Designing a minibinder against a DUF302 domain-containing protein

A surface built from helices, strands and loops, with charged groups close to hydrophobic ones, poses a chemical problem: a binder must cover nonpolar atoms while compensating any polar group it takes out of water. The target here is such a surface on a DUF302 domain-containing protein from Desulfovibrionaceae. All structures and binding effects described below are computed predictions, not experimental measurements.

Target sequence: MDTREIVQIPCSADTLAVWKAFLSALSDSNMSVFAVFDHKQNAEDAGLTMPETKVVVFGNPAAGTPLMNQAPTLALELPLKVLVRETRSGCEIVYTPFSVTAARHGLSAGHAAPNAPDTQDTTAIAQAIDAVDRLLAGLVQQACGSAITR

Starting binder sequence: RRVRWPLAPSRSGRPTFSFEDDDGDLIVNATRVDDNGYRARATLFDESESRGGVTVPRTVEFDVKRDDDDDEFDDDEVDDLYDRAIDEFRRRR

Predicted starting complex, target first:
């Protein structure tokens, strides 16, 4: 199968409005924002040009720590990241589902990781992975909906 | 200043209110914690402190009381929240 597992959600709203709405949604949640990356600013500083392209890095140590204890290489992938970028029709919000990321590191929503320490309930880990994906989907829907009504 | 009505219910099921300044650099959320008390969280994205296109936001939290129970912050109340948040950030440099 050649299909990449990247979620791209188009939003018929201004990119900066969607961006601000996503940051507001994060502020309303129990998530910490660790950093924001502005790729267009970096391009301009180098004398180049590109469309608006912003990434927010965010997470919750209470949720992330048990997952990293179960699969330590997840520290490469956490905290979570979401991209908001300009498109011809408005913008899109882009992320890799956490279930995909977790599977690459030996965790599956329905199965115990092959190399995971035998210290965690496999049901609890599966539920945690599903909760992250529900959070991501909910944040995206909330941000786009808010930006359209602005 | 803009006042945005709740983006989502709080984790406790109590309403959360969100607003931002005109430039979008300061986001303040106020979550009701009792009959007239709120817990505010202010997040500042100060691009003047960016390095290599990276901004690390700063966050402060503080408690607020309102006499009204209608969950609608008027313009003066929003201004007070904004001023309080700025004062908190200035104390931390």
């Amino acid at each position: 199968m050649d299909t990449r597992e990247i979620v791209q959600i188009p939003c018929s709203a201004d990119t900066l409005a969607v961006w601000k709405a996503f940051l507001s949604a994060l502020s309303d949640s129990n998530m910490s924002v660790f950093a924001v990356f502005d790729h267009k600013q970096n391009a301009e500083d180098a004398g180049l040009t590109m469309p608006e392209t912003k990434v927010v890095v965010f997470g919750n140590p209470a949720a992330g720590t048990p997952l990293m204890n179960q699969a330590p290489t997840l520290a490469l992938e956490l905290p979570l990241k979401v991209l908001v970028r300009e498109t011809r029709s408005g913008c899109e919000i882009v992320y890799t589902p956490f279930s995909v990321t977790a599977a690459r590191h030996g965790l599956s929503a329905g199965h115990a990781a092959p190399n995971a320490p035998d210290t965690q309930d496999t049901t609890a880990i599966a539920q945690a992975i599903d909760a992250v994906d529900r959070l991501l989907a909910g944040l995206v829907q909330q941000a786009c909906g808010s930006a359209i009504t602005r | 200043r803009r006042v945005r009505w709740p983006l989502a219910p709080s984790r406790s099921g109590r309403p959360t209110f969100s607003f931002e300044d005109d430039d979008g650099d300061l986001i303040v959320n106020a979550t009701r914690v009792d009959d007239n008390g709120y817990r505010a969280r202010a997040t500042l994205f100060d691009e003047s402190e960016s390095r290599g296109g990276v901004t690390v936001p700063r966050t402060v939290e503080f408690d607020v009381k309102r006499d009204d129970d209608d969950d609608e912050f008027d313009d003066d109340e929003v201004d007070d929240l904004y001023d309080r948040a700025i004062d908190e950030f200035r104390r931390r440099r």

The 93-residue starting minibinder has no reliably predicted binding pose. Each round makes substitutions in the working design, the best so far, and is judged against it.

Round 1. The binder takes I to Q at position 27, R to S at position 41 and T to V at position 55, and it ranks lower. These positions lie in the third strand, the fourth strand and a loop. Neither version settles convincingly on the target, so contacts offer no explanation. The starting sequence stays.

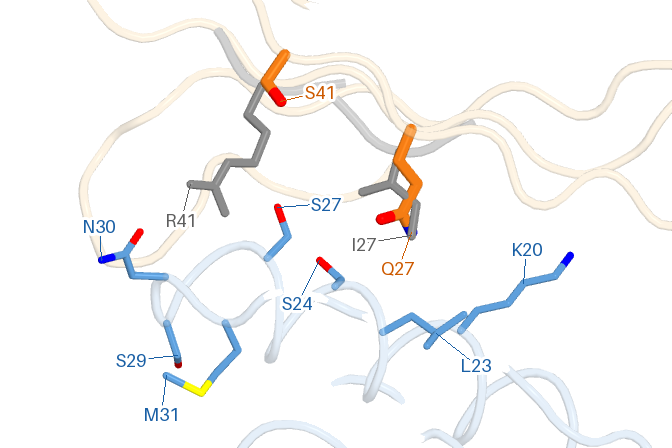
Binder I27Q and R41S near target L23, S24, S27 and N30, with old side chains gray, new ones orange and target residues blue. These views use one predicted model apiece and draw its polar contacts as dashes; some don't hold up in repeat predictions, and the text doesn't count them.

Round 2. With A to F at position 8 and R to H at position 11, the modelled interface improves. A credible pose appears, in which F8, on the first strand, lies against target K20, A21, S24 and R150. Its ring offers far more surface than alanine, plausibly suiting the nonpolar stretches of lysine and arginine. In the following loop, H11 hydrogen-bonds to target Q142 and, through its backbone, to target D28. Both substitutions are kept, though their contributions cannot be separated.

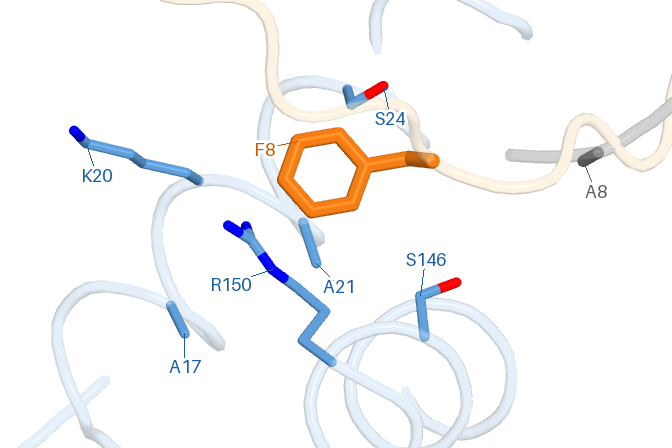
A8F beside target K20, A21, S24 and R150, with the old binder laid onto the new pose.

Round 3. Changing H to Q at position 11 and T to M at position 55 makes the modelled interface deteriorate sharply. H11 had engaged target D28 and Q142, while T55 paired backbone to backbone with target V36. The variant has no dependable pose, and either substitution could be responsible. Both are dropped.

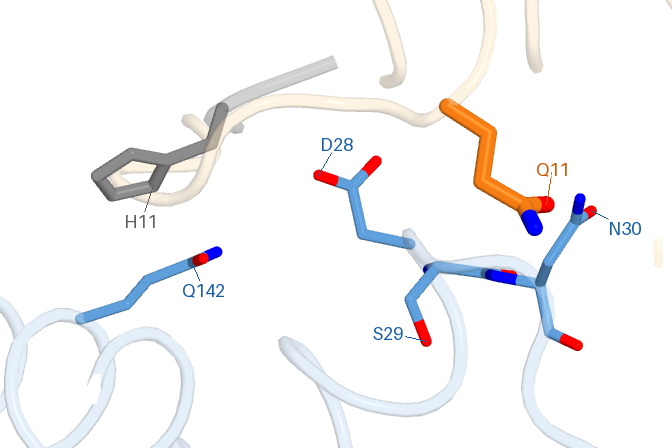
H11Q near target D28 and Q142, with the variant laid onto the earlier design's pose.

Round 4. A variant with F to D at position 8 and I to W at position 27 ranks far lower. The pose becomes uncertain. Aspartate puts a small charged group where the ring lay, and tryptophan may crowd the space where I27 met target L23 and S24. The working design is unchanged.

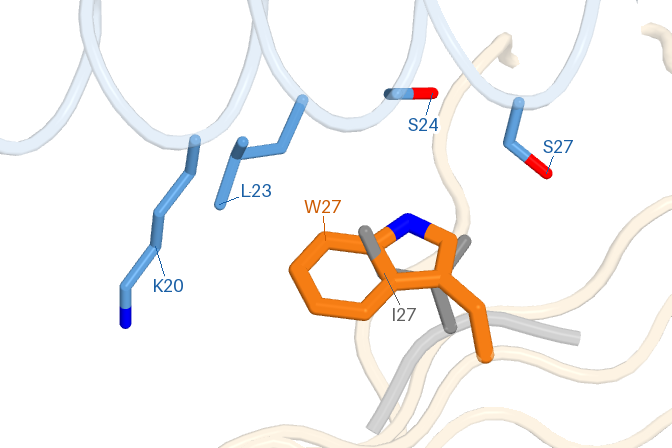
I27W beside target K20, L23, S24 and S27.

Round 5. Next come P to D at position 6 and S to V at position 18, and the design ranks higher. The contacts do not explain why. P6 only grazed target R150 and D6 finds no steady partner, while second-strand V18 brushes target S24 as serine did. Binder D25 even loses its salt bridge to target K20. Both substitutions carry forward.

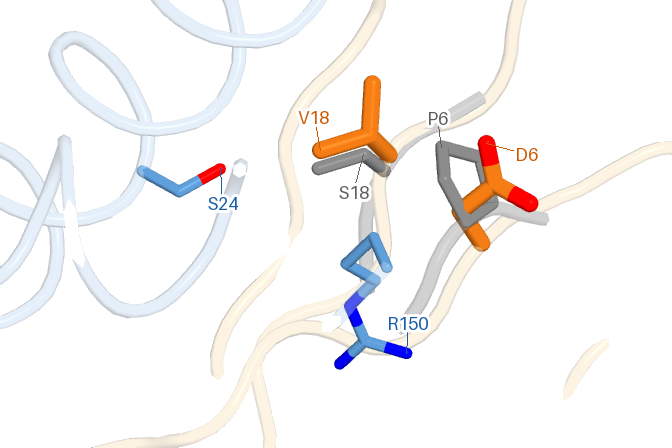
P6D and S18V with target S24 and R150.

Round 6. Pairing H to Q at position 11 with I to T at position 27 gives a much lower rank. The histidine's hydrogen bonds and the packing of I27 on target L23 give way to an unresolved pose. Q11 has now appeared in two failures, but never alone, so its role remains uncertain. Neither change is kept.

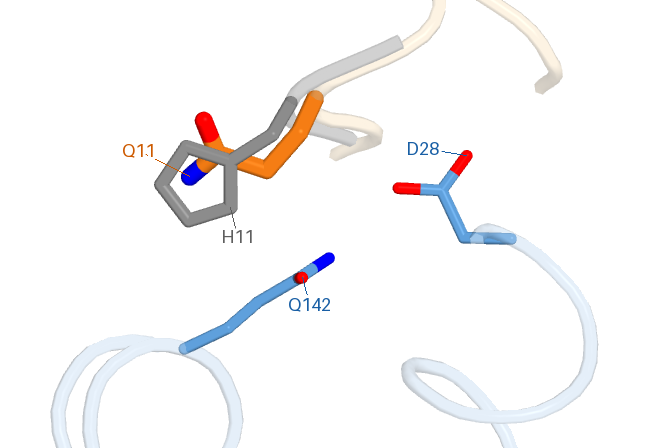
H11Q with target D28 and Q142.

Round 7. After P to A at position 9, E to R at position 20 and G to P at position 53, the modelled interface deteriorates severely. No trustworthy pose remains, and the variant is discarded. P9 made only glancing contacts, but E20 formed a salt bridge with target K20, which arginine would be expected to repel. The G53 backbone hydrogen-bonded to target D38 and N42; proline lacks an amide hydrogen and restricts backbone shape, making it another plausible cause.

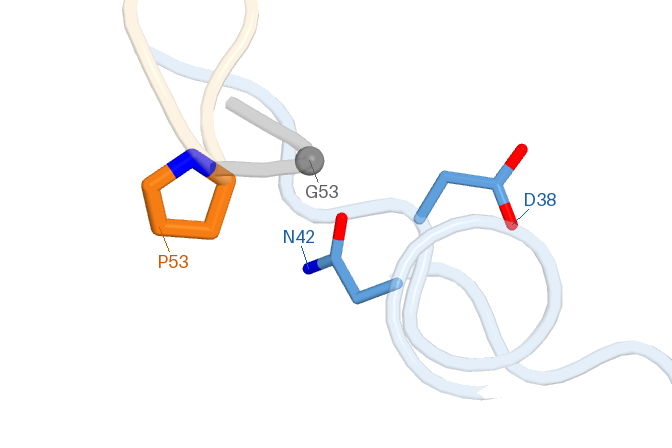
G53P beside target D38 and N42.

Round 8. On its own, H to T at position 11 leaves the rank about level. Threonine keeps the backbone hydrogen bond to target D28 but gives up the bond and packing with target Q142. Those histidine contacts therefore seem dispensable, and their loss alone is unlikely to explain the glutamine variants. H11 stays.

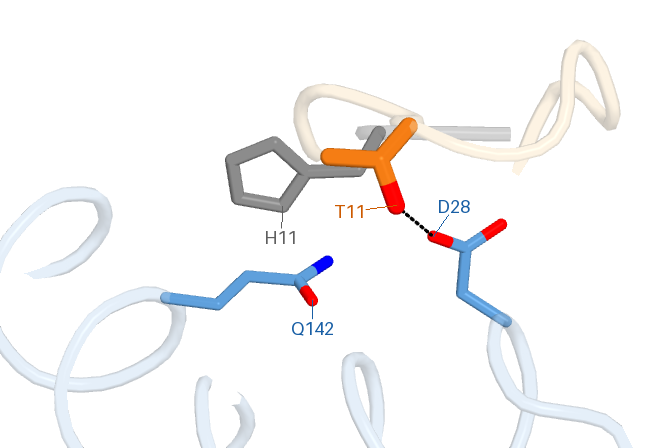
H11T with target D28 and Q142.

Round 9. The modelled interface improves with T to V at position 16. This second-strand residue rested on target S24 and now reaches target D28 too. Replacing a hydroxyl with a methyl preserves the branched shape and probably makes it cheaper to bury. Nearby, binder N29 gains a hydrogen bond to target N30, and binder R41 shifts its bond from the backbone of target S27 to that of N30. V16 joins the working design.

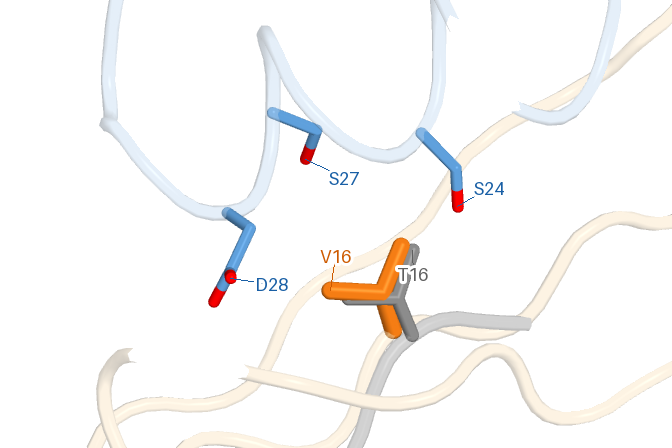
T16V beside target S24, S27 and D28.

Round 10. Substituting V to I at position 56 makes little difference to the rank. The loop valine skimmed target F34, whereas isoleucine packs against target A35. The added contact brings no evident benefit, and valine is retained.

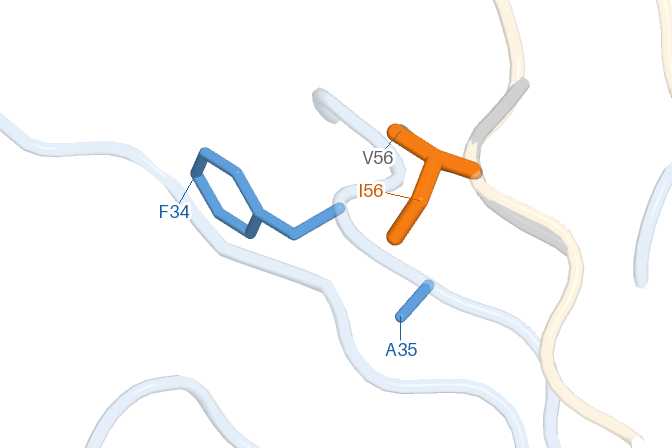
V56I with target F34 and A35.

Round 11. With V to I at position 16 and V to T at position 54, the modelled interface holds roughly steady. I16 still meets target S24 and D28, and T54 still meets target F37, as might be expected of similarly branched side chains. Binder R14 gains a hydrogen bond to target N30, while binder S12 and G52 lose bonds to target D28 and N42, respectively. Both valines stay.

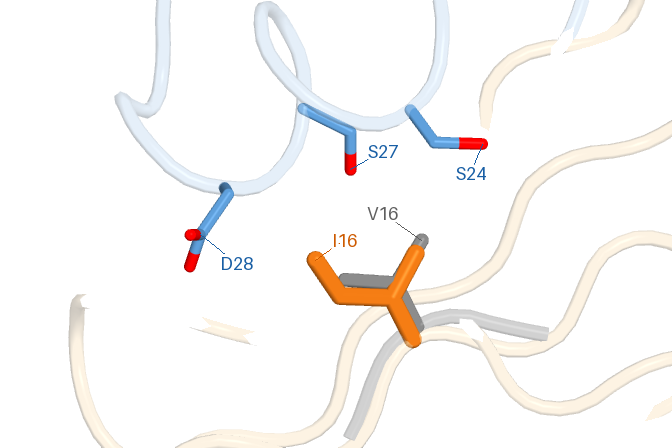
V16I beside target S24, S27 and D28.

Round 12. The combination of H to P at position 11, S to H at position 12 and T to E at position 43 ranks higher. P11 packs on target Q142 without the former backbone bond to target D28. H12, like serine, hydrogen-bonds to the D28 side chain, and binder R14 gains a salt bridge there. Fourth-strand E43 lightly touches target S27, M31 and V33, where threonine had no steady contact. Proline may stiffen the loop favorably, but no substitution is isolated. All three are adopted.

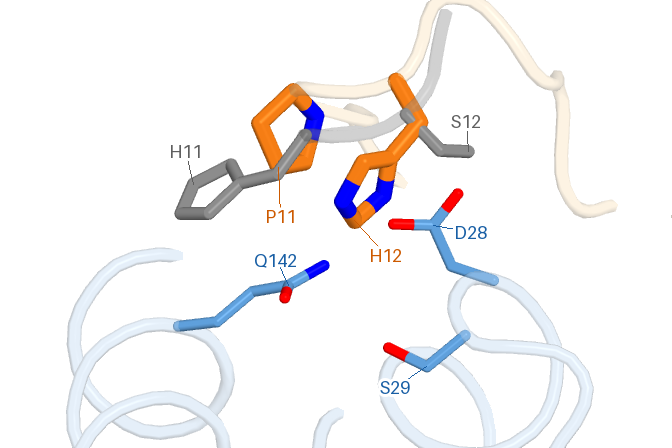
S12H and H11P near target D28, S29 and Q142.

Round 13. Making R to K at position 41, V to A at position 54 and T to A at position 55 sends the design much lower in rank. K41 loses arginine's faint contacts. A54 still touches target F37, and A55 keeps its backbone bond to target V36 but stops packing on it. Binder G52 and G53 lose backbone bonds to target N42 and D38, respectively, suggesting that branched neighbors help seat this loop. The variant is set aside.

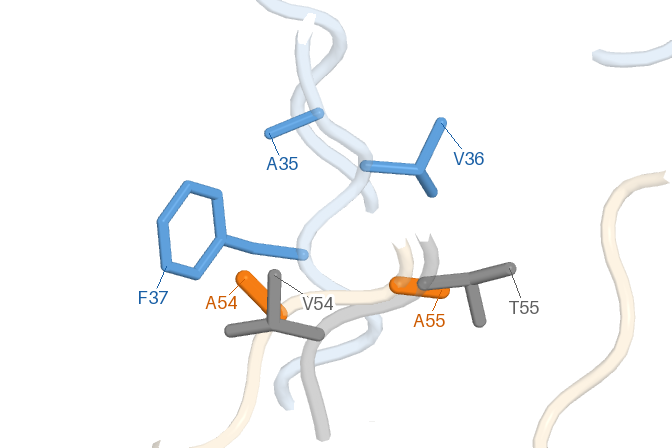
V54A and T55A along target A35, V36 and F37.

Round 14. Introducing H to S at position 12, D to L at position 25 and I to V at position 27 improves the modelled interface. The restored serine keeps a hydrogen bond to target D28, and V27 only skims target L23, which isoleucine packed against. Third-strand L25 packs on target K20, which aspartate scarcely reached. Binder V18 also gains packing there, and binder D6 gains a salt bridge. Covering the lysine's carbon chain while pairing its charge is a plausible explanation. All three carry forward.

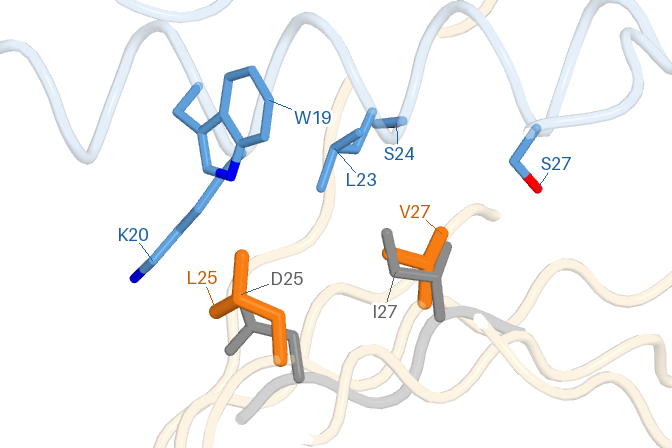
I27V and D25L near target K20, L23, S24 and S27.

Round 15. With D to E at position 6 and P to R at position 57, the design ranks far lower. E6 preserves the salt bridge to target K20, and R57 keeps proline's packing on target V33 while adding a hydrogen bond to its backbone. The contacts do not account for the drop, though lost loop rigidity might. D6 and P57 remain.

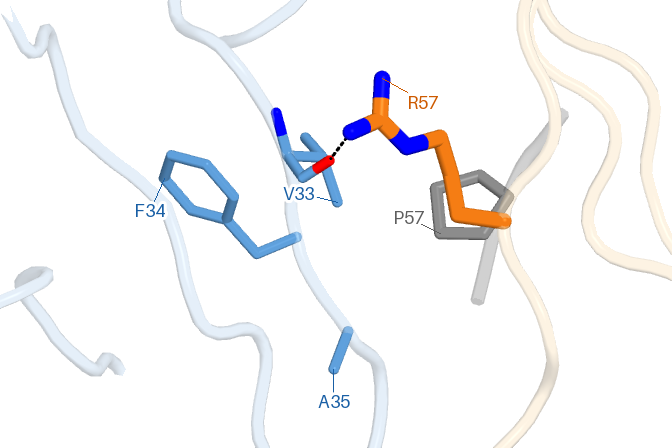
P57R beside target V33, F34 and A35.

Round 16. The rank is essentially unchanged by V to M at position 54. Methionine extends the packing from target F37 to A35, and binder T55 regains packing on target V36. The cost of ordering a flexible side chain may offset these gains. Valine stays.

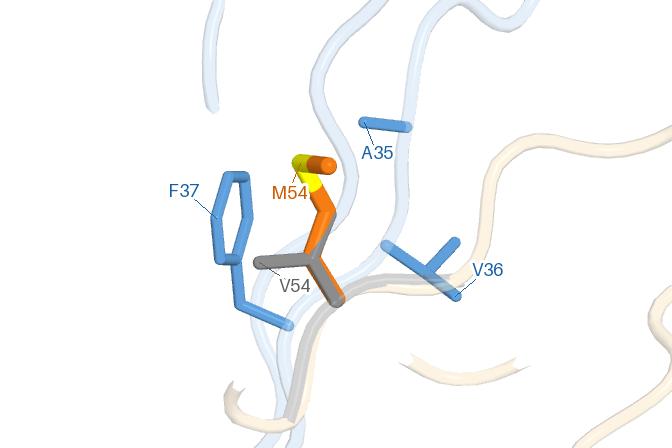
V54M against target A35, V36 and F37.

Round 17. Under F to L at position 8, V to R at position 27 and V to T at position 54, the modelled interface deteriorates greatly. The pose is no longer well defined. T54 was tolerated earlier, so suspicion falls on losing the F8 ring or placing a long, charged arginine near target L23. None is kept.

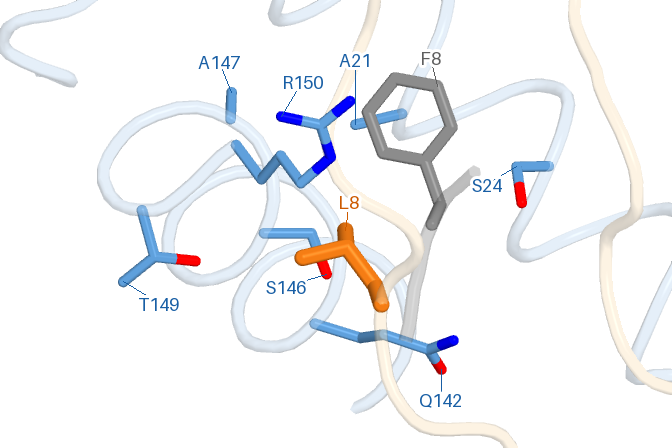
F8L near target A21, S24 and R150, with the variant laid onto the earlier design's pose.

Round 18. A design with R to Y at position 14, R to I at position 41 and F to M at position 45 ranks lower. Y14 loses arginine's salt bridge to target D28 and hydrogen bond to target N30, and binder S12 also releases D28. I41 makes no steady contact where arginine made light ones. Fourth-strand M45 keeps target L23 and V36 but misses V33, which phenylalanine reached. Both polar and nonpolar losses may contribute, and the variant is dropped.

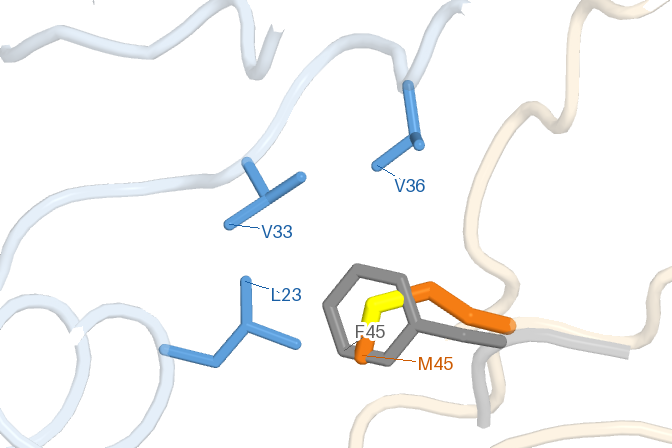
F45M against target L23, V33 and V36.

The best design overall is the working design from round 14, which ranks far higher than the start and has a confidently predicted interface.

Final binder sequence: RRVRWDLFPSPSGRPVFVFEDDDGLLVVNATRVDDNGYRARAELFDESESRGGVTVPRTVEFDVKRDDDDDEFDDDEVDDLYDRAIDEFRRRR

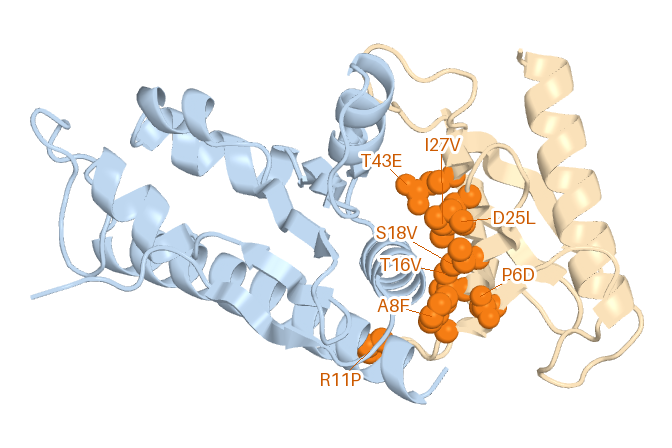
The whole final complex, with the target pale blue, the binder pale orange and side chains that differ from the start as orange spheres.

The predictions favor a binder that surrounds target K20 with nonpolar side chains at positions 8, 18 and 25 and acidic ones at 6 and 20. Phenylalanine suits position 8, and valine or isoleucine suits 16, over target S24. Target D28 is served by the hydroxyls of binder S10 and S12 and the positive charge of R14, while binder P11 rests on target Q142 and binder N29 hydrogen-bonds to target S27. Binder F45 covers target L23, V33 and V36. Along the target strand, the models favor backbone hydrogen bonding from binder G52, G53 and T55, a medium-sized side chain at 54 and proline at 57.

The predictions argue against losing the ring at position 8, glutamine at 11, bulky or polar residues at 27, charge reversal at 20, proline at 53, paired alanines at 54 and 55, and arginine at 57. These warnings all come from combined substitutions, so each is provisional. Extra packing at 54 or 56 brings no clear predicted gain.